Designing an antibody Fv against Cas2

The target is the bacterial CRISPR-associated endoribonuclease Cas2: MWMLVMFDLPVDTDENRKAANDFRHDLLDFGFERCQYSVYLRFCEGREQADTWTRRVQAVLPPGGKVYCLYFTDKQYEGIVRFERRQRRKKVKNPDQYQLF

The starting Fv, numbered sequentially along each chain (H: marks heavy-chain residues and L: light-chain ones, while target residues have no prefix): VH: EVQLQESGPSLVKPSQTLSLTCSVTGDSILSNIWSWIRKFPGNKLEYMGYITLKGRTYYHPSLKSRISITRDTSKNQYYLQLNSVTTEDTATYYCASLGKGVWGAGTTVTVSS VL: DIVLTQSPATLSVTPGDSVSLSCRASQSVDSNLHWYQQKSHESPRLLIKYAKYLESGIPSRFSGSGSGTDFTLSINSVETEDFGMYFCQQNKSVFITFGGGTKLEIK

Folding the sequences together gives this model.
């Protein structure tokens, strides 16, 4: 299962800009990877792990703006169609299911 | 159920440091944003600041030279220090999680010689 | 600093009356405005989050409206337990602020 966090945060003051940048850093520390500007993805081993990461994201959530957490099955993730410079790209691949540590 | 309890002195002398403890039960200190809020005589509320899961702190500009919010994850507690207090710091102090809508009962602190 | 100005400062009513409390922000907070009730000797209680969403366990006679700079808390048919202080609070910025409050009191 995949978790996507996408957001539009205020950056109109130095303090709001710092809070937004701190949030991006915290998502990277949580093991999210940047997909696009203000769009971050993380693989979760199941719903319970996705719920855990949702709570952790909430615990560093900056005030204001909009933050959405979206959840995809592995099948939905593999079905994502990508275009780069108006060209369709190869499909993304899910990680192996049997990970230890 | 999350519960918050403030503890600390009820009387502090001017120029000293006010130190308060918030004890959190029913949840981990690492699962939330934790705040300090005070209510002055006359019912005015002031948001003092907060601490995040990652230990980041954000303080009201009028307090930033005097305030410190810290935590101890092993005790499941977070703390307020307010340096160089004056009689104008006399208030009821609350610990709170605004996202969960949960507040402590409050502790009244008087700053007086 | 985002200043929240509440009006009126005091509102005297009889139980059964319907009332509206105003909160005006000095700049847009979008929908990042929340309403609290505080009765004497009690902690503040969250009523409305994000301008219009009723918190769980809060009676349906409470409602909120507005966006941007002008917000309203409405109480349809005030009950005796509703008397006390009401505060608005914004979190558009990391510099979270509260309004000065409206005292709802029995006439």
């Amino acid at each position: 299962m995949w978790m996507l966090v996408m957001f539009d945060l205020p950056v109109d003051t130095d303090e709001n800009r710092k809070a937004a940048n701190d949030f991006r850093h915290d998502l990277l520390d949580f093991g999210f990877e940047r997909c696009q500007y203000s769009v971050y993805l993380r693989f979760c081993e199941g719903r319970e792990q996705a719920d855990t990461w949702t709570r952790r994201v909430q615990a560093v959530l900056p005030p204001g703006g909009k933050v959405y957490c979206l959840y995809f099955t592995d099948k939905q993730y593999e079905g994502i169609v990508r275009f780069e410079r108006r060209q369709r790209r190869k499909k993304v691949k899910n990680p192996d299911q049997y990970q230890l540590f | 159920e999350v519960q918050l309890q403030e503890s600390g002195p009820s009387l502090v002398k001017p120029s000293q440091t006010l130190s308060l403890t918030c004890s959190v039960t029913g949840d981990s200190i690492l699962s939330n944003i934790w705040s300090w809020i005070r209510k002055f005589p006359g019912n005015k509320l002031e948001y003092m600041g907060y601490i995040t899961l990652k230990g980041r702190t954000y303080y009201h500009p009028s307090l930033k030279s005097r305030i410190s919010i810290t935590r101890d994850t092993s005790k499941n507690q977070y703390y307020l220090q307010l340096n160089s207090v004056t009689t104008e710091d006399t208030a009821t102090y609350y610990c709170a999680s605004l996202g969960k809508g949960v507040w402590g009962a409050g502790t009244t602190v008087t700053v007086s010689s | 600093d985002i200043v929240l100005t509440q009006s009126p400062a005091t509102l005297s009513v009889t139980p059964g009356d319907s009332v509206s409390l105003s909160c005006r922000a000095s700049q847009s907070v979008d929908s990042n405005l929340h309403w609290y009730q505080q009765k004497s000797h009690e902690s503040p209680r969250l009523l409305i989050k994000y301008a219009k969403y009723l918190e769980s366990g809060i009676p349906s006679r409470f409602s909120g409206s507005g966006s941007g700079t002008d917000f309203t808390l409405s109480i349809n048919s005030v009950e005796t337990e509703d008397f006390g202080m009401y505060f608005c609070q914004q979190n558009k910025s990391v510099f979270i602020t509260f309004g000065g409050g409206t005292k709802l009191e029995i006439k």

All structures and binding outcomes here are computed predictions, with no affinity measurements behind them.

1. H:Y58N on the binder: predicted binding goes up relative to the starting design. In CDR-H2, H:Tyr58 rests against Ala19 and hydrogen-bonds to Asp22. The shorter asparagine instead lies against Glu15 and bonds to its backbone. H:Thr57 gains a backbone hydrogen bond to Lys18 and H:Ile33 reaches Val60 and Pro63, while H:Leu53 and H:Lys54 give up some contacts. A compact polar residue may let the loop settle better against this helical surface. The variant becomes the best design so far.

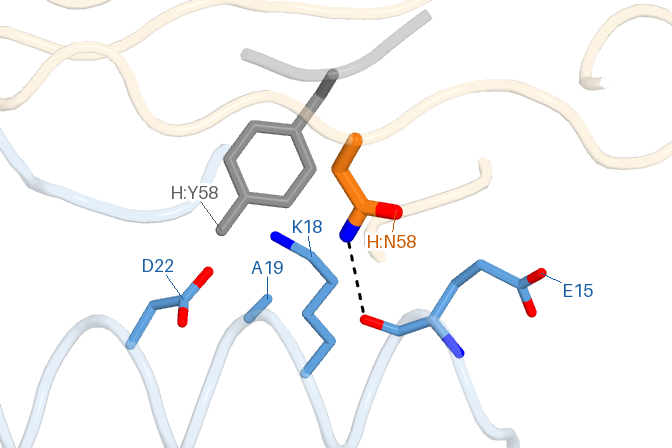
H:Y58N beside Glu15, Lys18, Ala19 and Asp22, with the old side chain in gray, the new one in orange and target residues in blue. In every panel, a dashed line is a polar contact in that particular model; some don't hold up in repeat predictions, and the text doesn't count them.

2. According to the prediction, L:S93N makes the binder no better or worse at holding the target. In CDR-L3, the serine's hydrogen bond to Asn16 gives way to a contact between asparagine and Pro10. L:Ile96 picks up Pro63, light-chain hydrogen bonds to Gly65 and Lys66 disappear, and an unfavorable approach of L:Asp30 to Asp8 is relieved. These changes may roughly cancel, and the substitution is not kept.

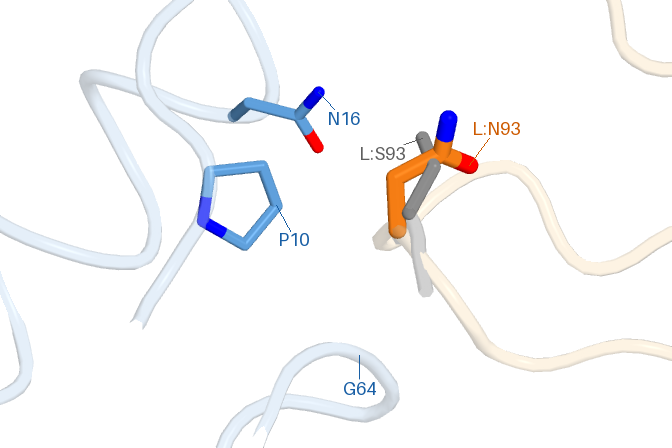
L:S93N with Pro10, Asn16 and Gly64.

3. Our calculations indicate that H:N32D + H:R56L disfavors complex formation. Position H:32, in CDR-H1, only grazes Gln58 and Ala59 with either side chain. H:Arg56 in CDR-H2, however, forms salt bridges with Asp22 and Asp26, whereas leucine merely touches Asp22. The backbone hydrogen bond from H:Leu53 to Ala59 also goes. Losing a positive charge beside an acidic patch is the likelier cause, though the paired substitutions cannot be separated. Both are dropped.

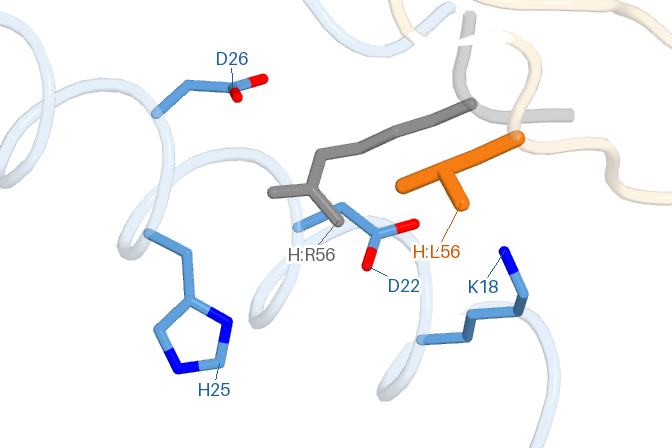
H:R56L with Lys18, Asp22, His25 and Asp26.

4. With H:T52I, predicted binding falls sharply against the best design so far. H:Thr52 in CDR-H2 makes only glancing contact with Ala59 and Val60, and the isoleucine variant cannot be placed reliably on the target. Such light contacts do not explain so large a loss. The threonine's small size or its hydroxyl may help shape the loop, and it stays.

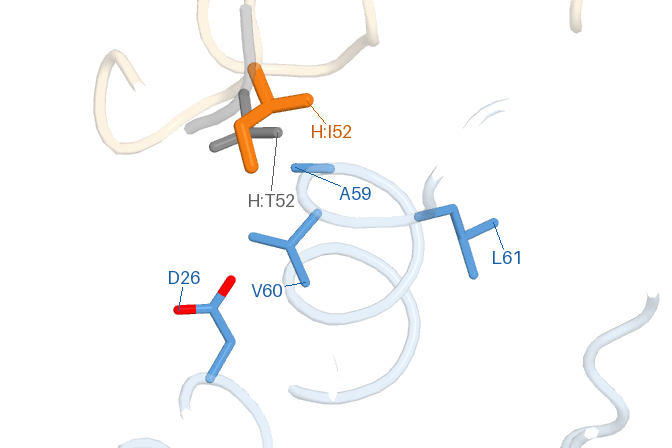
H:T52I with Asp26, Ala59, Val60 and Leu61.

5. According to the prediction, H:S31D + H:R56W makes the binder much worse at holding the target. H:Ser31 in CDR-H1 just brushes Arg55, Gln58 and Ala59, while H:Arg56 pairs with Asp22 and Asp26. No dependable complex emerges, so there are no new contacts to inspect. Tryptophan cannot replace those salt bridges, but this variant alone does not show which substitution is responsible. Neither is kept.

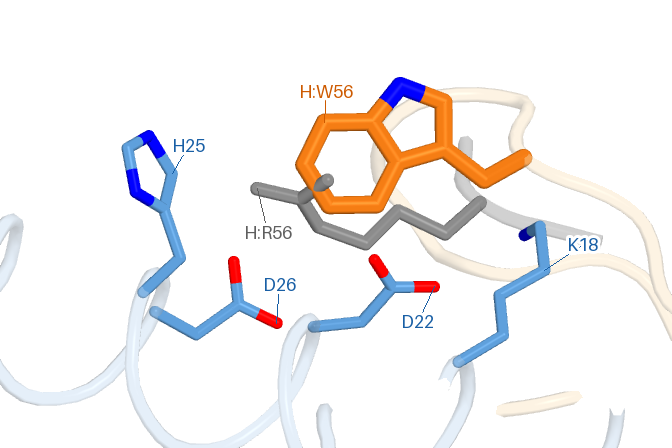
H:R56W with Lys18, Asp22, His25 and Asp26.

6. Our calculations indicate that H:R56W alone strongly disfavors complex formation. Again the binding arrangement is uncertain, so the tryptophan is enough to cause a large loss without H:S31D. Together with the leucine variant, this suggests that the aspartates need a positively charged partner, and that a hydrophobic side chain is a poor stand-in. The arginine stays.

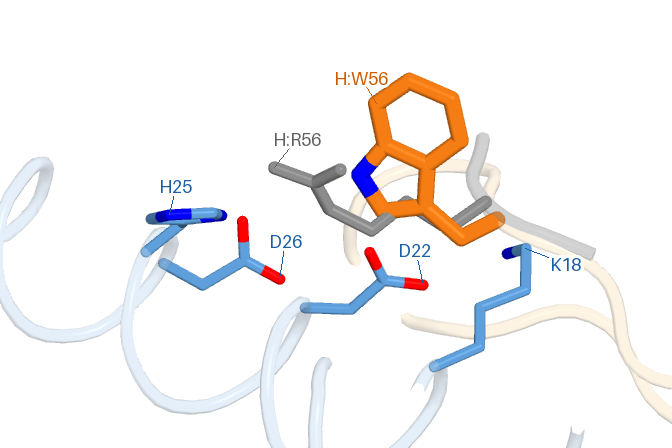
H:R56W, with the variant laid onto the earlier design's pose, near Lys18, Asp22, His25 and Asp26.

7. H:Y50F on the binder: predicted binding drops steeply. This CDR-H2 substitution removes only a hydroxyl, and both rings lie against Pro63. L:Asn91 and L:Ile96 gain contact with that proline, while H:Ile33 loses Leu61 and L:Ser31 loses its hydrogen bond to Lys66. These shifts do not account for the size of the drop. The hydroxyl may support the antibody's own structure, and the tyrosine is retained.

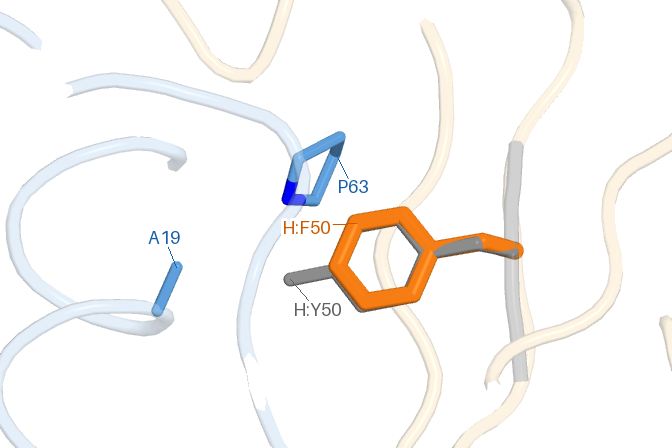
H:Y50F with Ala19 and Pro63.

8. According to the prediction, L:N91S + L:S93N leaves the binder's hold on the target about the same. Serine at L:91 in CDR-L3 loses the asparagine's hydrogen bond to the Pro63 backbone but keeps the backbone-to-backbone bond with Gly65, which needs no particular side chain. This time L:Asn93 preserves the bond to Asn16. H:Tyr47 and L:Val94 gain contacts, and L:Asn32 loses its bond to Gly65. Both positions seem to tolerate a small polar alternative, but the pair is not carried forward.

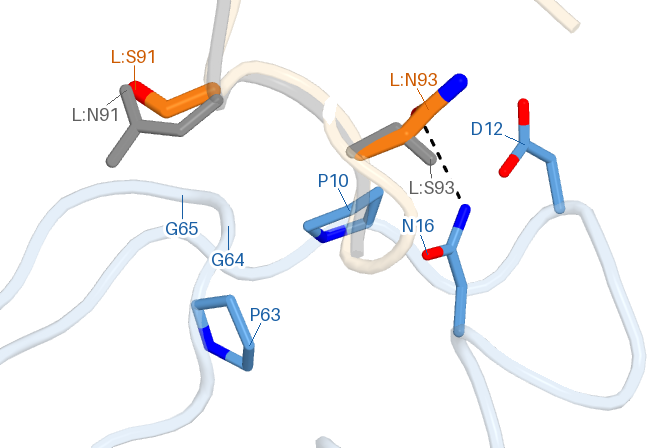
L:N91S + L:S93N with Pro10, Asp12, Asn16, Pro63, Gly64 and Gly65.

9. Our calculations indicate that L:F95N favors complex formation. The phenylalanine in CDR-L3 leans against Glu15, whereas asparagine hydrogen-bonds to Thr13 and Asn16. An amide can both donate and accept hydrogen bonds, which probably suits this polar junction of loop and helix better than a hydrophobic ring does. L:Ser93 also reaches Pro10, L:Ile96 reaches Pro63 and H:Lys54 regains Val60, although L:Asn32 loses its bond to Gly65. This is now the best design so far.

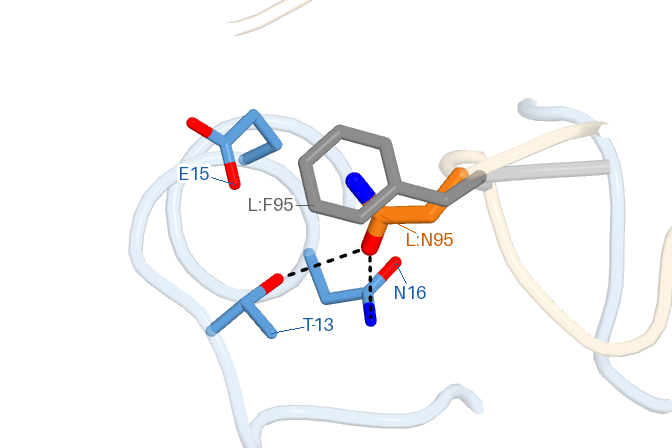
L:F95N with Thr13, Glu15 and Asn16.

10. With H:I33L, predicted binding goes down. H:Ile33 in CDR-H1 nestles against Val60 and Leu61, while leucine touches Pro63 instead. The hydrogen bonds from H:Leu53 to Ala59 and from L:Ser93 to Asn16 are lost as well. The two side chains are the same size but branch at different carbons, so shape appears to matter here. The isoleucine stays.

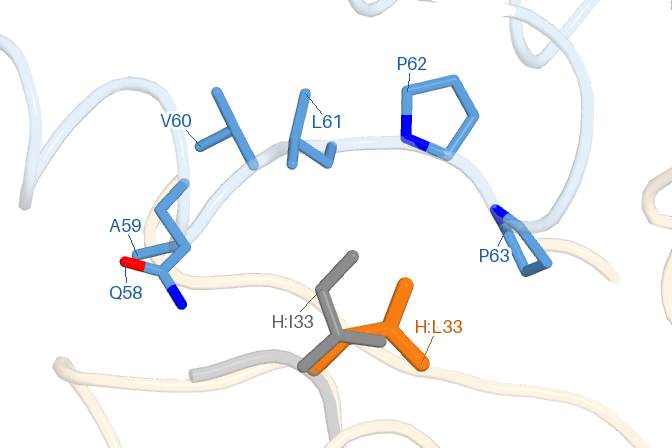
H:I33L with the target stretch from Gln58 to Pro63.

11. According to the prediction, H:L30N neither strengthens nor weakens the binder's hold. Leucine and asparagine alike barely reach Ala59 from this CDR-H1 position, and no other contacts change. The site is probably too peripheral for its polarity to count. The substitution is set aside.

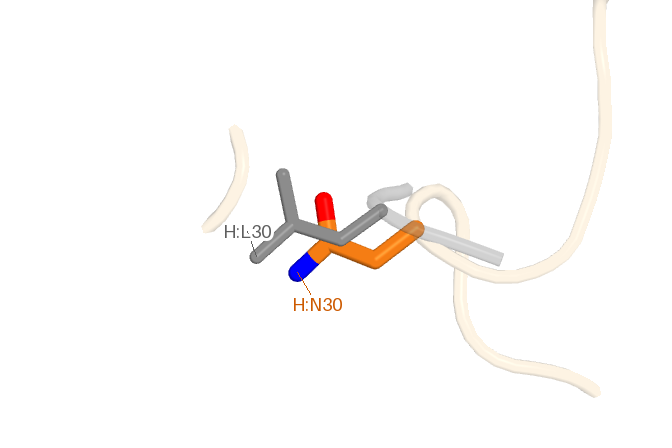
H:L30N, with no target residue close enough to be drawn.

12. Our calculations indicate that L:V94M strongly disfavors complex formation. L:Val94 in CDR-L3 fits against Glu15, Asn16 and Pro63, and its backbone hydrogen-bonds to Asn16. Methionine keeps that bond and the proline contact but loses the close fit with Glu15 and Asn16. A short, branched side chain may fill this space better than a long, flexible one, though the lost contacts seem modest for such a drop. The valine is kept.

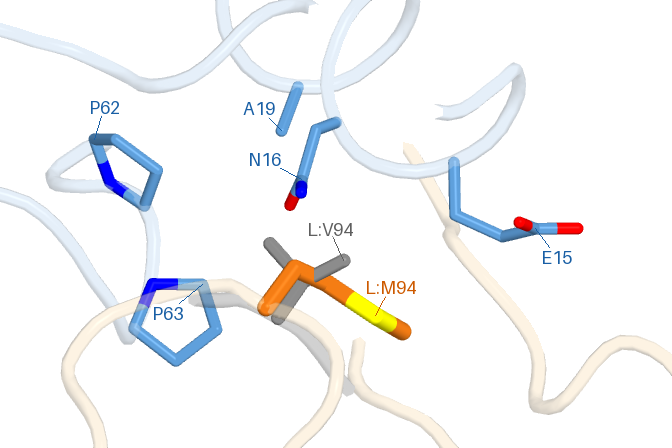
L:V94M with Glu15, Asn16, Ala19, Pro62 and Pro63.

13. H:Y50Q + L:V94Y on the binder: predicted binding is far below the best design so far. Both original residues contact Pro63, and with both replaced the model finds no convincing way to dock the antibody. Glutamine removes an aromatic ring from the proline, while tyrosine adds bulk where methionine already fared badly. Either could be responsible, and both are discarded.

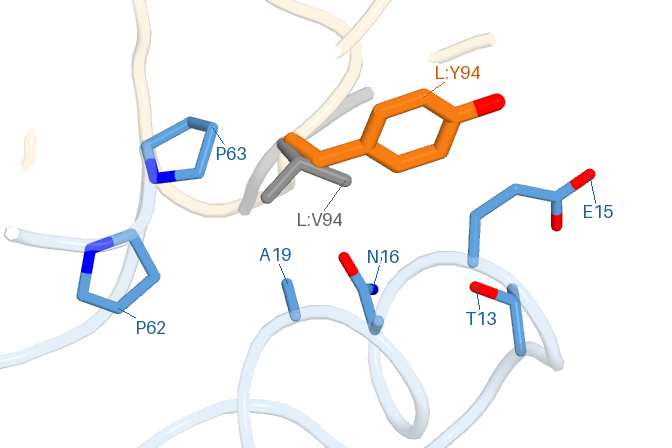
L:V94Y with Thr13, Glu15, Asn16, Ala19, Pro62 and Pro63.

14. According to the prediction, L:S93N, now alongside L:Asn95, again makes the binder no better or worse at holding the target. Serine touches Pro10 and hydrogen-bonds to Asn16, while asparagine touches both without the bond. As in variant 2, that hydrogen bond appears dispensable. The serine remains.

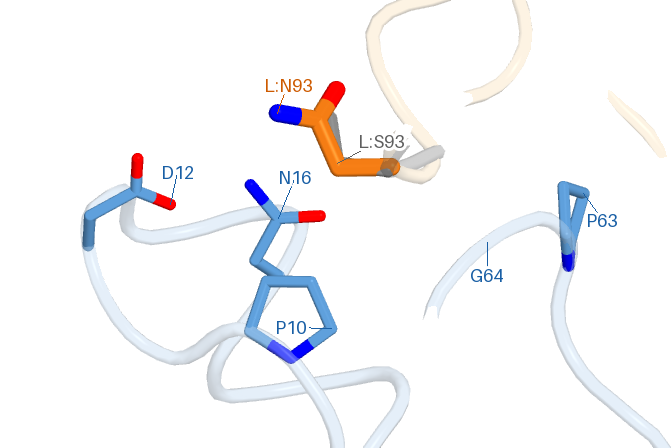
L:S93N with Pro10, Asp12, Asn16, Pro63 and Gly64.

15. Our calculations indicate that H:L53P + H:K54M favors complex formation. In CDR-H2, proline keeps the leucine's contacts with Ala59 and Val60 but loses the target's Arg56 and the backbone hydrogen bond to Ala59. Methionine stays against Asp26 and Phe30, giving up Val60 and the lysine's salt bridge to Asp29. H:Arg56 takes over that bridge and releases its bridge to Asp22, and L:Lys92 loses a backbone bond to Gly65. Proline may stiffen the loop and methionine may suit Phe30, but neither can be credited alone. Both are carried forward.

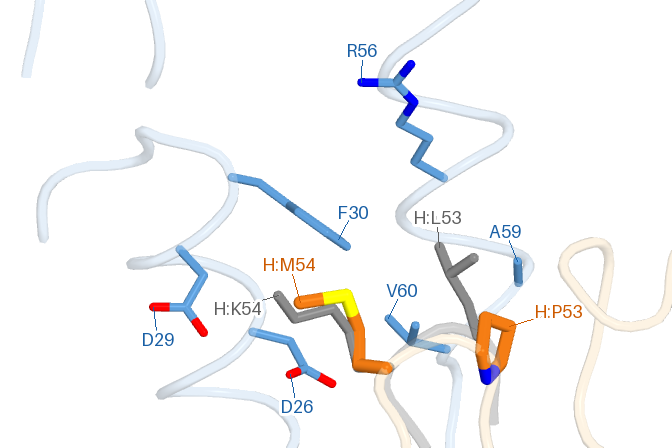
H:L53P + H:K54M with the target's Asp26, Asp29, Phe30, Arg56, Ala59 and Val60.

The best design overall combines H:L53P + H:K54M + H:Y58N + L:F95N. It is predicted to bind far better than the starting design, and its interface is modelled with confidence.

Its sequence is: VH: EVQLQESGPSLVKPSQTLSLTCSVTGDSILSNIWSWIRKFPGNKLEYMGYITPMGRTNYHPSLKSRISITRDTSKNQYYLQLNSVTTEDTATYYCASLGKGVWGAGTTVTVSS VL: DIVLTQSPATLSVTPGDSVSLSCRASQSVDSNLHWYQQKSHESPRLLIKYAKYLESGIPSRFSGSGSGTDFTLSINSVETEDFGMYFCQQNKSVNITFGGGTKLEIK

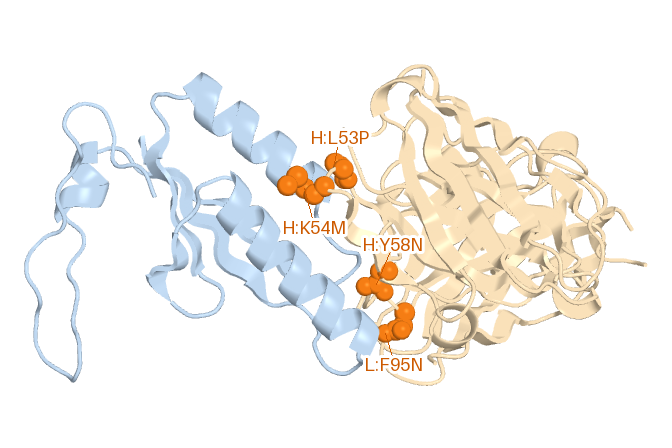
The final complex, with the target in pale blue, the binder in pale orange and the side chains that differ from the start as orange spheres.

The predictions favor a binder that meets Cas2 mainly through CDR-H2 and CDR-L3. The polar surface around Thr13, Glu15 and Asn16 prefers small hydrogen-bonding side chains, with asparagine outperforming an aromatic ring at both H:58 and L:95. The acidic patch of Asp22, Asp26 and Asp29 calls for a positive charge, supplied by H:Arg56. Beside it, Phe30, Ala59 and Val60 accept the nonpolar pair H:Pro53 and H:Met54. Around Pro63, the favored partners are tyrosine at H:50, hydroxyl included, and a compact valine at L:94.

The same predictions argue against hydrophobic replacements for H:Arg56, larger side chains at L:94, and even conservative-looking swaps at H:Ile33, H:Tyr50 and H:Thr52. There seems to be more freedom at H:30, L:91 and L:93, where the small polar substitutions tried leave predicted binding about the same.